How do you grip a surface that is both oily and charged? The target here, a BolA family transcriptional regulator from Gammaproteobacteria, mixes glutamates with aromatic and aliphatic side chains, next to a tail carrying positive charges. A nanobody has to cover the greasy parts without leaving the polar ones short of partners.

Target sequence: MNSEEITHLIKSGISDAEIHVSSEDNIHFEAIVVSNSFIGKRSIQRHQMIYQCLGDSMGNEIHALTISTYTLDEYSNLRPLK

Starting nanobody: EVQLLESGGGEVQPGGSLRLSCAASGFTVSNNIMSWYRQAPGKQREWVSVILTSGIIDYAESVKGRFTISRDNAKNTLYLQMSSLRAEDTAVYYCAKEVLHQGNFLDNYWGQGTLVTVKP

In silico complex, binder last:
């Protein structure tokens, strides 16, 4: 399992998402997911949405995944001066 | 190596129009979050517009309805069409490739900028 495959899985489940998956070893993955499908959802709910996209791959082929989630507005607040 | 080169700036009268270009190399524009920022003399750099990999677009309130961001994937180039220009639009305009790192911070790649001057 590589970063591109994880990206495609998440995109398939959250089609409006902006997704950035990285790993230097293809063992420990970091995913940043930006989507307005996260509006009104707490962090644990957002992570569950992403785990649902990954299905059985989480735990079988993906052993370590760090997830950061944003709505578009939350992402925009990281920019200097909006 | 990531490189961004802005062009198309110049002097224009109020109400006028300009089209800025940002030629990119070392990466594919359509696969990245691309944005325009601007910096007026003595002020902080401010965000102007973004286009996401999906094609979703957003604008700063101050430029909505007057500026249009676009990209040409064949030319690997980002554009900003500016219309109804005002004196407060005078700034150096920067193209950016936005990179979000863990720890919730943006580490953008920047071009050198192109100057837009709106004179009465």
């Amino acid at each position: 399992m590589n970063s591109e495959e994880i990206t495609h899985l998440i995109k398939s489940g959250i089609s409006d998402a902006e997704i950035h998956v990285s790993s230097e070893d293809n063992i420990h993955f970091e995913a940043i997911v930006v989507s307005n499908s996260f509006i009104g959802k707490r962090s644990i709910q957002r992570h569950q949405m992403i785990y649902q996209c990954l299905g059985d791959s989480m735990g079988n082929e993906i052993h370590a995944l760090t997830i950061s989630t944003y709505t578009l507005d939350e992402y925009s607040n990281l920019r200097p001066l909006k | 190596e990531v490189q961004l080169l802005e062009s198309g700036g110049g002097e224009v009268q109020p109400g006028g129009s300009l089209r800025l270009s940002c030629a990119a190399s070392g990466f594919t524009v359509s696969n990245n979050i691309m944005s325009w920022y601007r910096q007026a003399p003595g002020k902080q750099r401010e965000w102007v517009s973004v286009i996401l990999t999906s094609g979703i677009i957003d604008y700063a309130e101050s430029v909505k309805g007057r500026f249009t961001i676009s990209r040409d994937n064949a030319k690997n180039t980002l554009y900003l069409q500016m219309s109804s220009l005002r004196a407060e639009d005078t700034a150096v305009y920067y193209c950016a490739k936005e990179v979000l790192h863990q720890g919730n911070f943006l580490d953008n790649y920047w071009g050198q900028g192109t100057l837009v001057t709106v004179k009465p």

Every structure and outcome here is computed, not measured. Each candidate is compared with the parent, meaning the best design so far, and residues are numbered sequentially along each chain, not by an antibody scheme.

## Candidate 1: L52R

Problem: The binder's L52, in CDR2, rests against target E18. What is the predicted effect of L52R on binding?

Solution: Strongly negative. No reliable binding arrangement emerges. Arginine looks like a natural partner for glutamate, but its length or charge probably does not fit here.

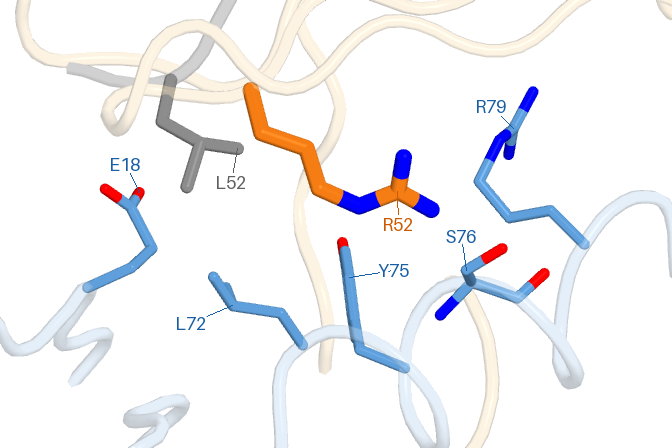
L52R near target E18, L72 and Y75, with the old side chain gray, the new one orange and target residues blue. Throughout, dashed lines are the polar contacts of just the one model drawn; the text goes by what most predictions agree on, which may be fewer bonds.

## Candidate 2: L100P

Problem: In CDR3, L100 touches target I32, Y70, Y75 and L78. Is L100P a better binder, a worse one, or equivalent?

Solution: Better, by prediction, and it becomes the parent. Proline keeps I32 and Y75, trading Y70 and L78 for H20. Its ring may hold the loop in a useful shape.

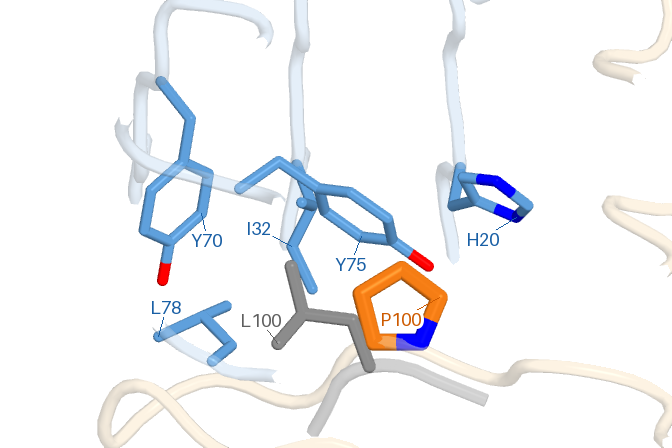
L100P among target H20, I32, Y70, Y75 and L78.

## Candidate 3: L52D

Problem: The binder's L52 now only grazes target E18 and L72. Would L52D strengthen binding?

Solution: No, predicted binding weakens sharply, with no convincing complex. Aspartate could repel E18, but since arginine also fails, the simpler inference is that this spot prefers an uncharged, greasy side chain.

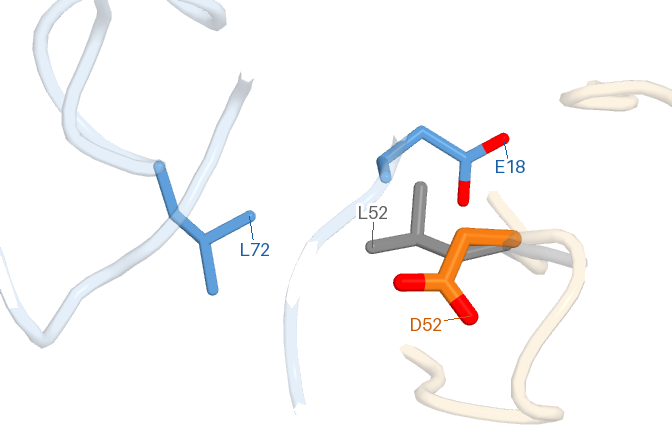
L52D overlaid on the parent's pose, beside target E18 and L72.

## Candidate 4: N104V

Problem: N104 in CDR3 lies against target Y70 and hydrogen-bonds to it. Should we expect N104V to improve the binder?

Solution: No, expect a steep decline. The binder's placement becomes uncertain, plausibly because valine's side chain cannot make that hydrogen bond.

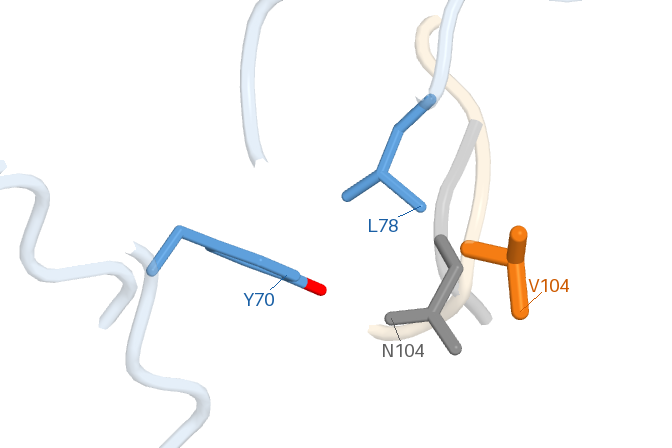
N104V beside target Y70 and L78.

## Candidate 5: L106W

Problem: L106 in CDR3 nestles among target Y75, L78 and R79. What does L106W do to predicted binding?

Solution: The effect is strongly negative, leaving no dependable pose. Tryptophan is probably too large for the space leucine fills.

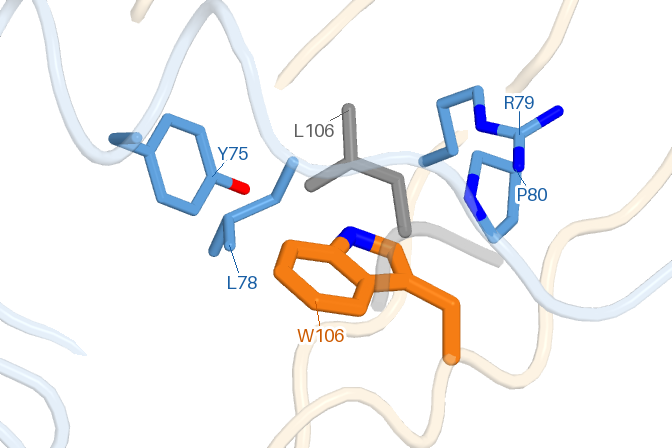
L106W among target Y75, L78, R79 and P80.

## Candidate 6: E98W

Problem: E98 in CDR3 hydrogen-bonds to target Y75 and forms a salt bridge with R79. Is E98W better, worse or equivalent?

Solution: A far worse binder is predicted, with no settled placement. Tryptophan removes the carboxylate behind both interactions and adds bulk, and either could be responsible.

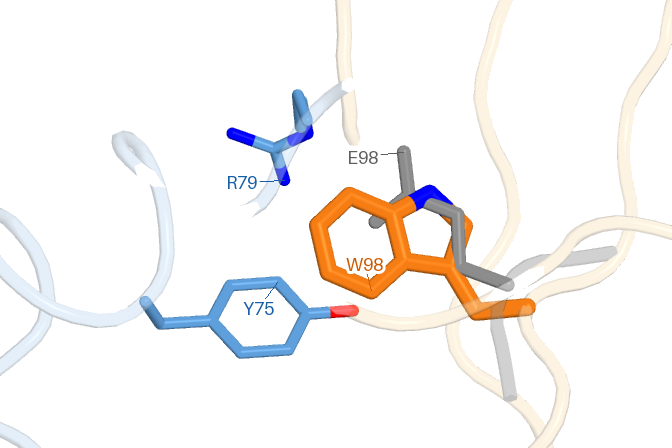
E98W overlaid on the parent's pose, near target Y75 and R79.

## Candidate 7: V50I

Problem: V50 in CDR2 leans on target R79. Would the binder hold more tightly with V50I?

Solution: No, binding is expected to weaken greatly, and no trustworthy complex forms. Isoleucine adds just one carbon, which suggests there is little spare room.

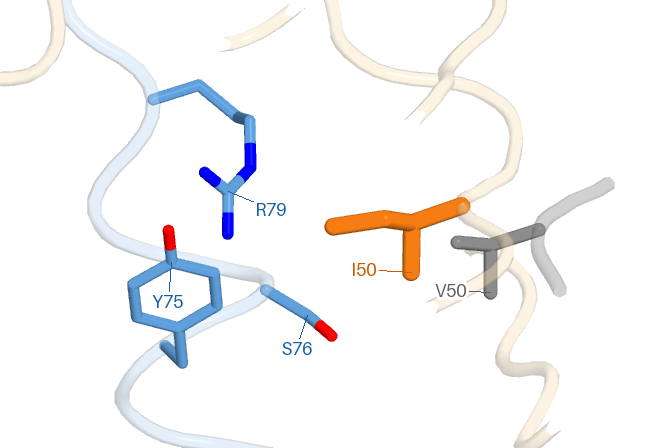
V50I near target Y75, S76 and R79.

## Candidate 8: N104D

Problem: The binder's N104 still touches and hydrogen-bonds to target Y70. Should we expect a gain from N104D?

Solution: No, expect a large decline, with no clear docking. Aspartate keeps asparagine's shape but gains a charge and loses a hydrogen-bond donor. Together with valine's result, this points to a need for the neutral amide.

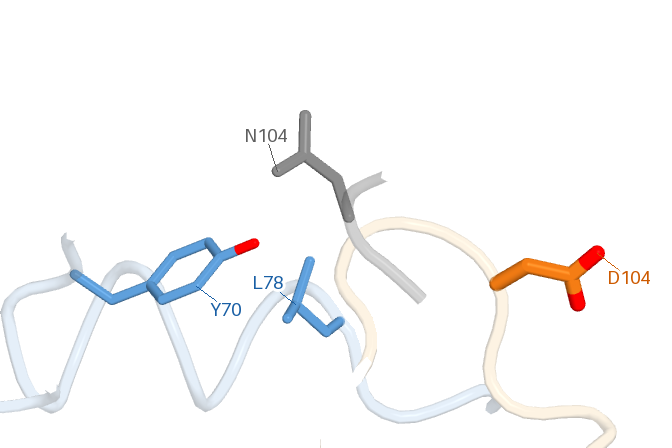
N104D overlaid on the parent's pose, beside target Y70 and L78.

## Candidate 9: H101R

Problem: H101 in CDR3 brushes target I32 and Y70. What is the predicted effect of H101R?

Solution: Strongly positive, making L100P+H101R the parent. Arginine only skims I32, and the binder's N104 stops resting against Y70, so the contacts do not explain the gain.

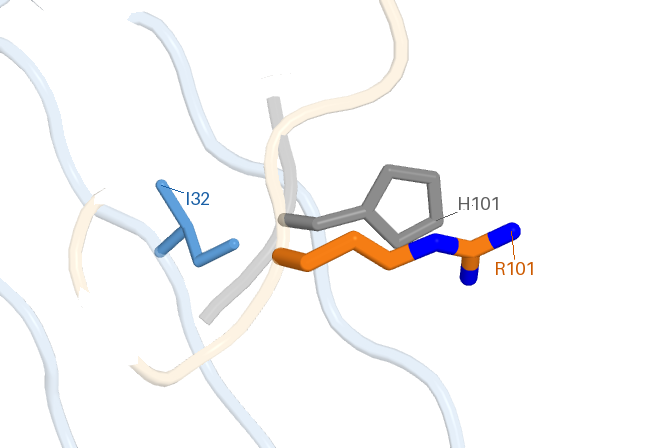
H101R beside target I32.

## Candidate 10: P100L

Problem: The binder's P100 sits against target I32 and Y75. With R101 present, is P100L better, worse or equivalent?

Solution: Far worse, by prediction. Leucine regains target Y70 and L78, and the pose shifts. Binder W47, V50 and E98 engage target R79, while binder I33 leaves target E18 and H20, and binder R45 loses its hydrogen bond to the backbone of target K82. Proline seems to support a better overall placement.

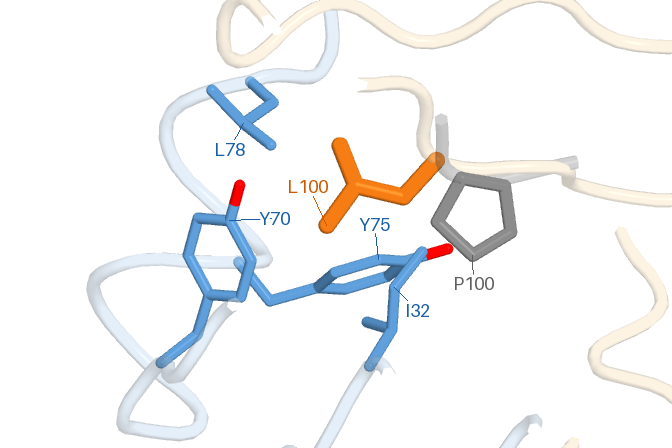
P100L among target I32, Y70, Y75 and L78.

## Candidate 11: S54T

Problem: S54 in CDR2 hydrogen-bonds through its backbone to target E18. Would S54T strengthen binding?

Solution: Yes, predicted binding gets stronger, and the change joins the parent. Threonine keeps the backbone bond and also presses against E18, probably helped by its extra methyl group.

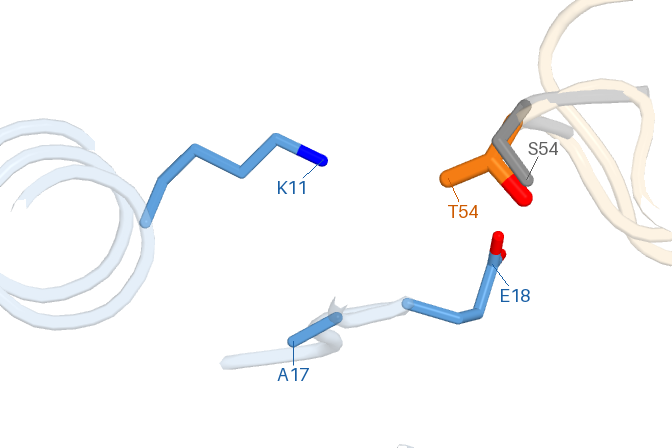
S54T near target K11, A17 and E18.

## Candidate 12: D107E

Problem: D107 in CDR3 has no consistent contact with the target. Should we expect D107E to help?

Solution: No, expect no meaningful change, so the parent stays. Glutamate just reaches target L81 and binder N108 settles against target P80, but these additions appear too marginal to matter.

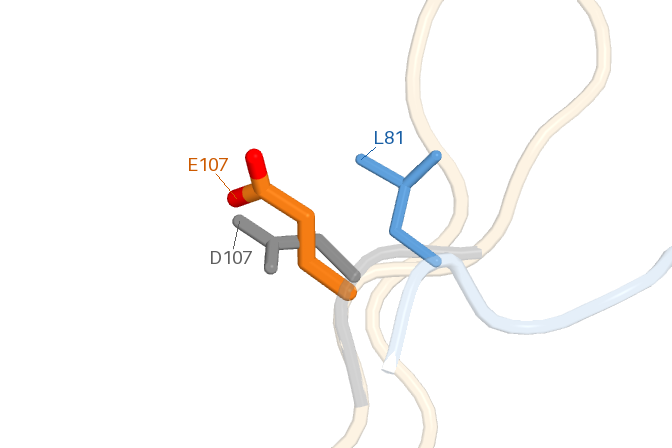
D107E beside target L81.

## Candidate 13: T54K

Problem: The binder's T54 meets target E18 through close contact and a backbone hydrogen bond. What effect is predicted for T54K?

Solution: Negative. Lysine gives up both, hydrogen-bonds to the backbone of target S15 and approaches target K11. Losing E18 and bringing positive charges together likely outweigh the new bond.

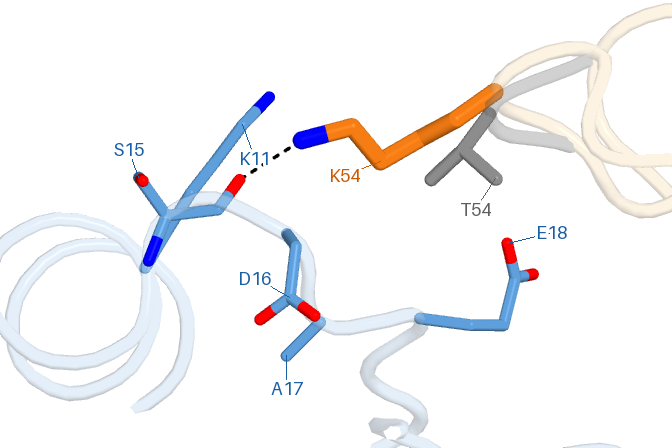
T54K near target K11, S15 and E18.

## Candidate 14: V29F

Problem: V29 in CDR1 makes no lasting target contact. Is V29F better, worse or equivalent?

Solution: Equivalent in the prediction, and it is not kept. Binder T54 gains a hydrogen bond to target E18, but phenylalanine itself stays off the interface, which may be why it is tolerated.

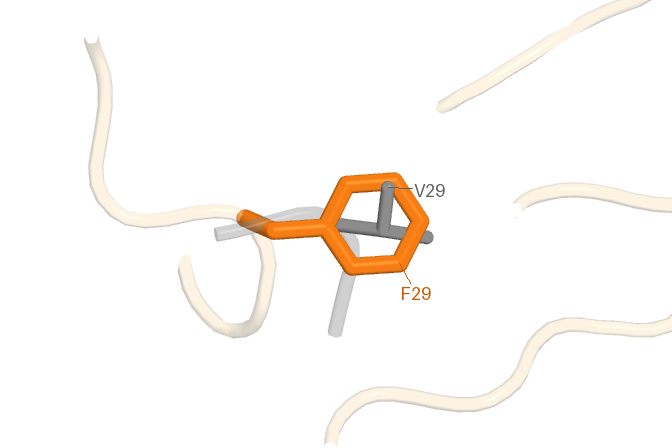
V29F, with no target residue close enough to draw.

## Candidate 15: Q102L

Problem: Q102 in CDR3 touches target E30 and T66, and hydrogen-bonds to S68 and the backbone of A31. Would Q102L tighten binding?

Solution: No, predicted binding stays about the same, and the parent keeps glutamine. Leucine retains E30 and T66 without the hydrogen bonds. Those bonds may do little more than replace ones with water.

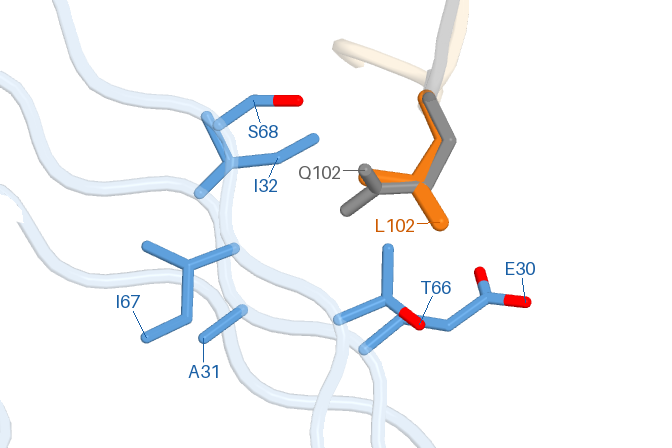
Q102L near target E30, A31, T66 and S68.

## Candidate 16: N108G

Problem: N108 in CDR3 makes only glancing contact with target P80. Should we expect improvement from N108G?

Solution: No, expect a severe decline, with no well-defined complex. So faint a contact hardly explains it. Glycine's flexibility may instead unsettle the loop.

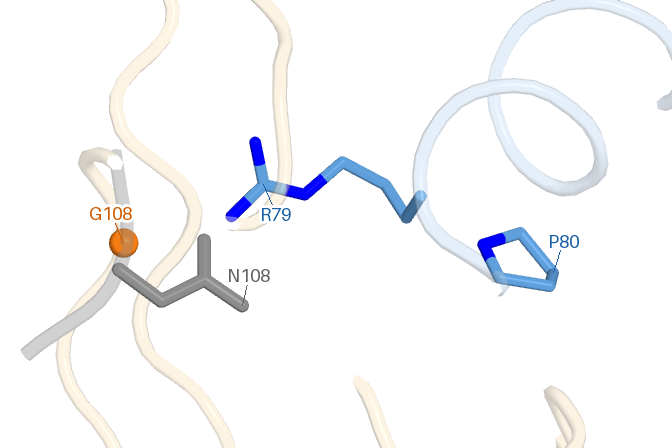
N108G beside target R79 and P80.

## Candidate 17: P100L

Problem: The binder's P100 still contacts target I32 and Y75. With T54 now in place, is P100L better, worse or equivalent?

Solution: Again a far worse binder is predicted. Leucine recovers target Y70 and L78, and the pose shifts to bring binder W47, V50 and E98 onto target R79. Binder I33, Y37 and W47 lose target H20, P80 and S76, respectively. Placement apparently matters more than leucine's wider reach.

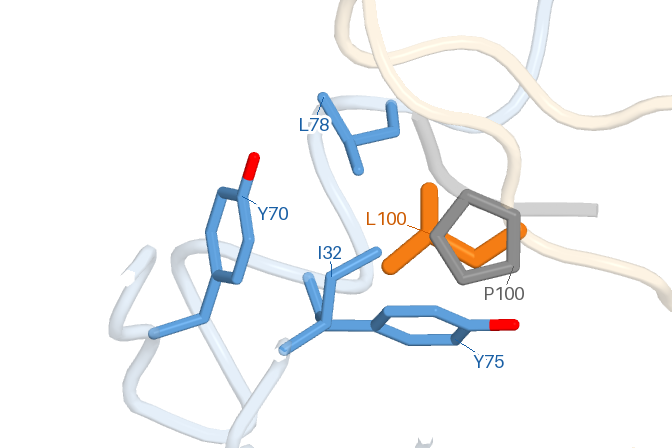
P100L with target I32, Y70, Y75 and L78.

## What this target wants

The best design is S54T+L100P+H101R, predicted to bind far better than the start, with a confidently modelled interface.

Final sequence: EVQLLESGGGEVQPGGSLRLSCAASGFTVSNNIMSWYRQAPGKQREWVSVILTTGIIDYAESVKGRFTISRDNAKNTLYLQMSSLRAEDTAVYYCAKEVPRQGNFLDNYWGQGTLVTVKP

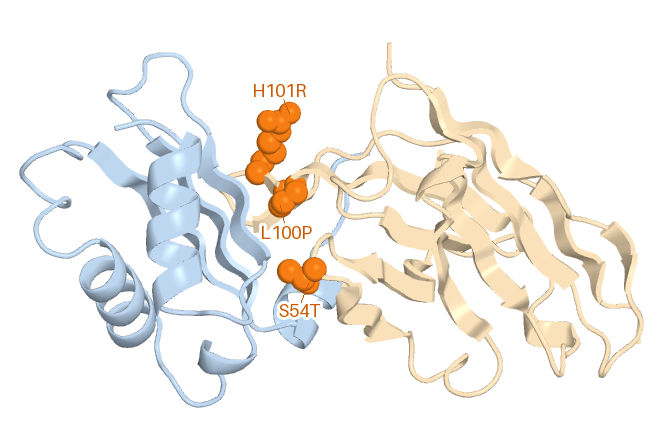
The whole final complex, with the target pale blue, the binder pale orange and the side chains of S54T+L100P+H101R as orange spheres.

In CDR3, the predictions favor a rigid proline at 100 against target I32 and Y75, and a leucine-sized side chain at 106 against target Y75, L78 and R79. They favor glutamate at 98 and asparagine at 104 as hydrogen-bond partners for target Y75 and Y70, respectively. Arginine is preferred at 101, for unclear reasons.

In CDR2, they favor leucine at 52 and threonine at 54, which join binder T53 and I33 around target E18. The target's tail is held by backbone hydrogen bonds from binder L106 and by the binder's aromatic Y37, F105 and W110, three residues that are never varied.

The predictions argue against charge at binder position 52, lysine at 54, extra bulk at 50, 98 or 106, leucine at 100, valine or aspartate at 104, and glycine at 108. Positions 29, 102 and 107 tolerate the changes tried, with no expected gain.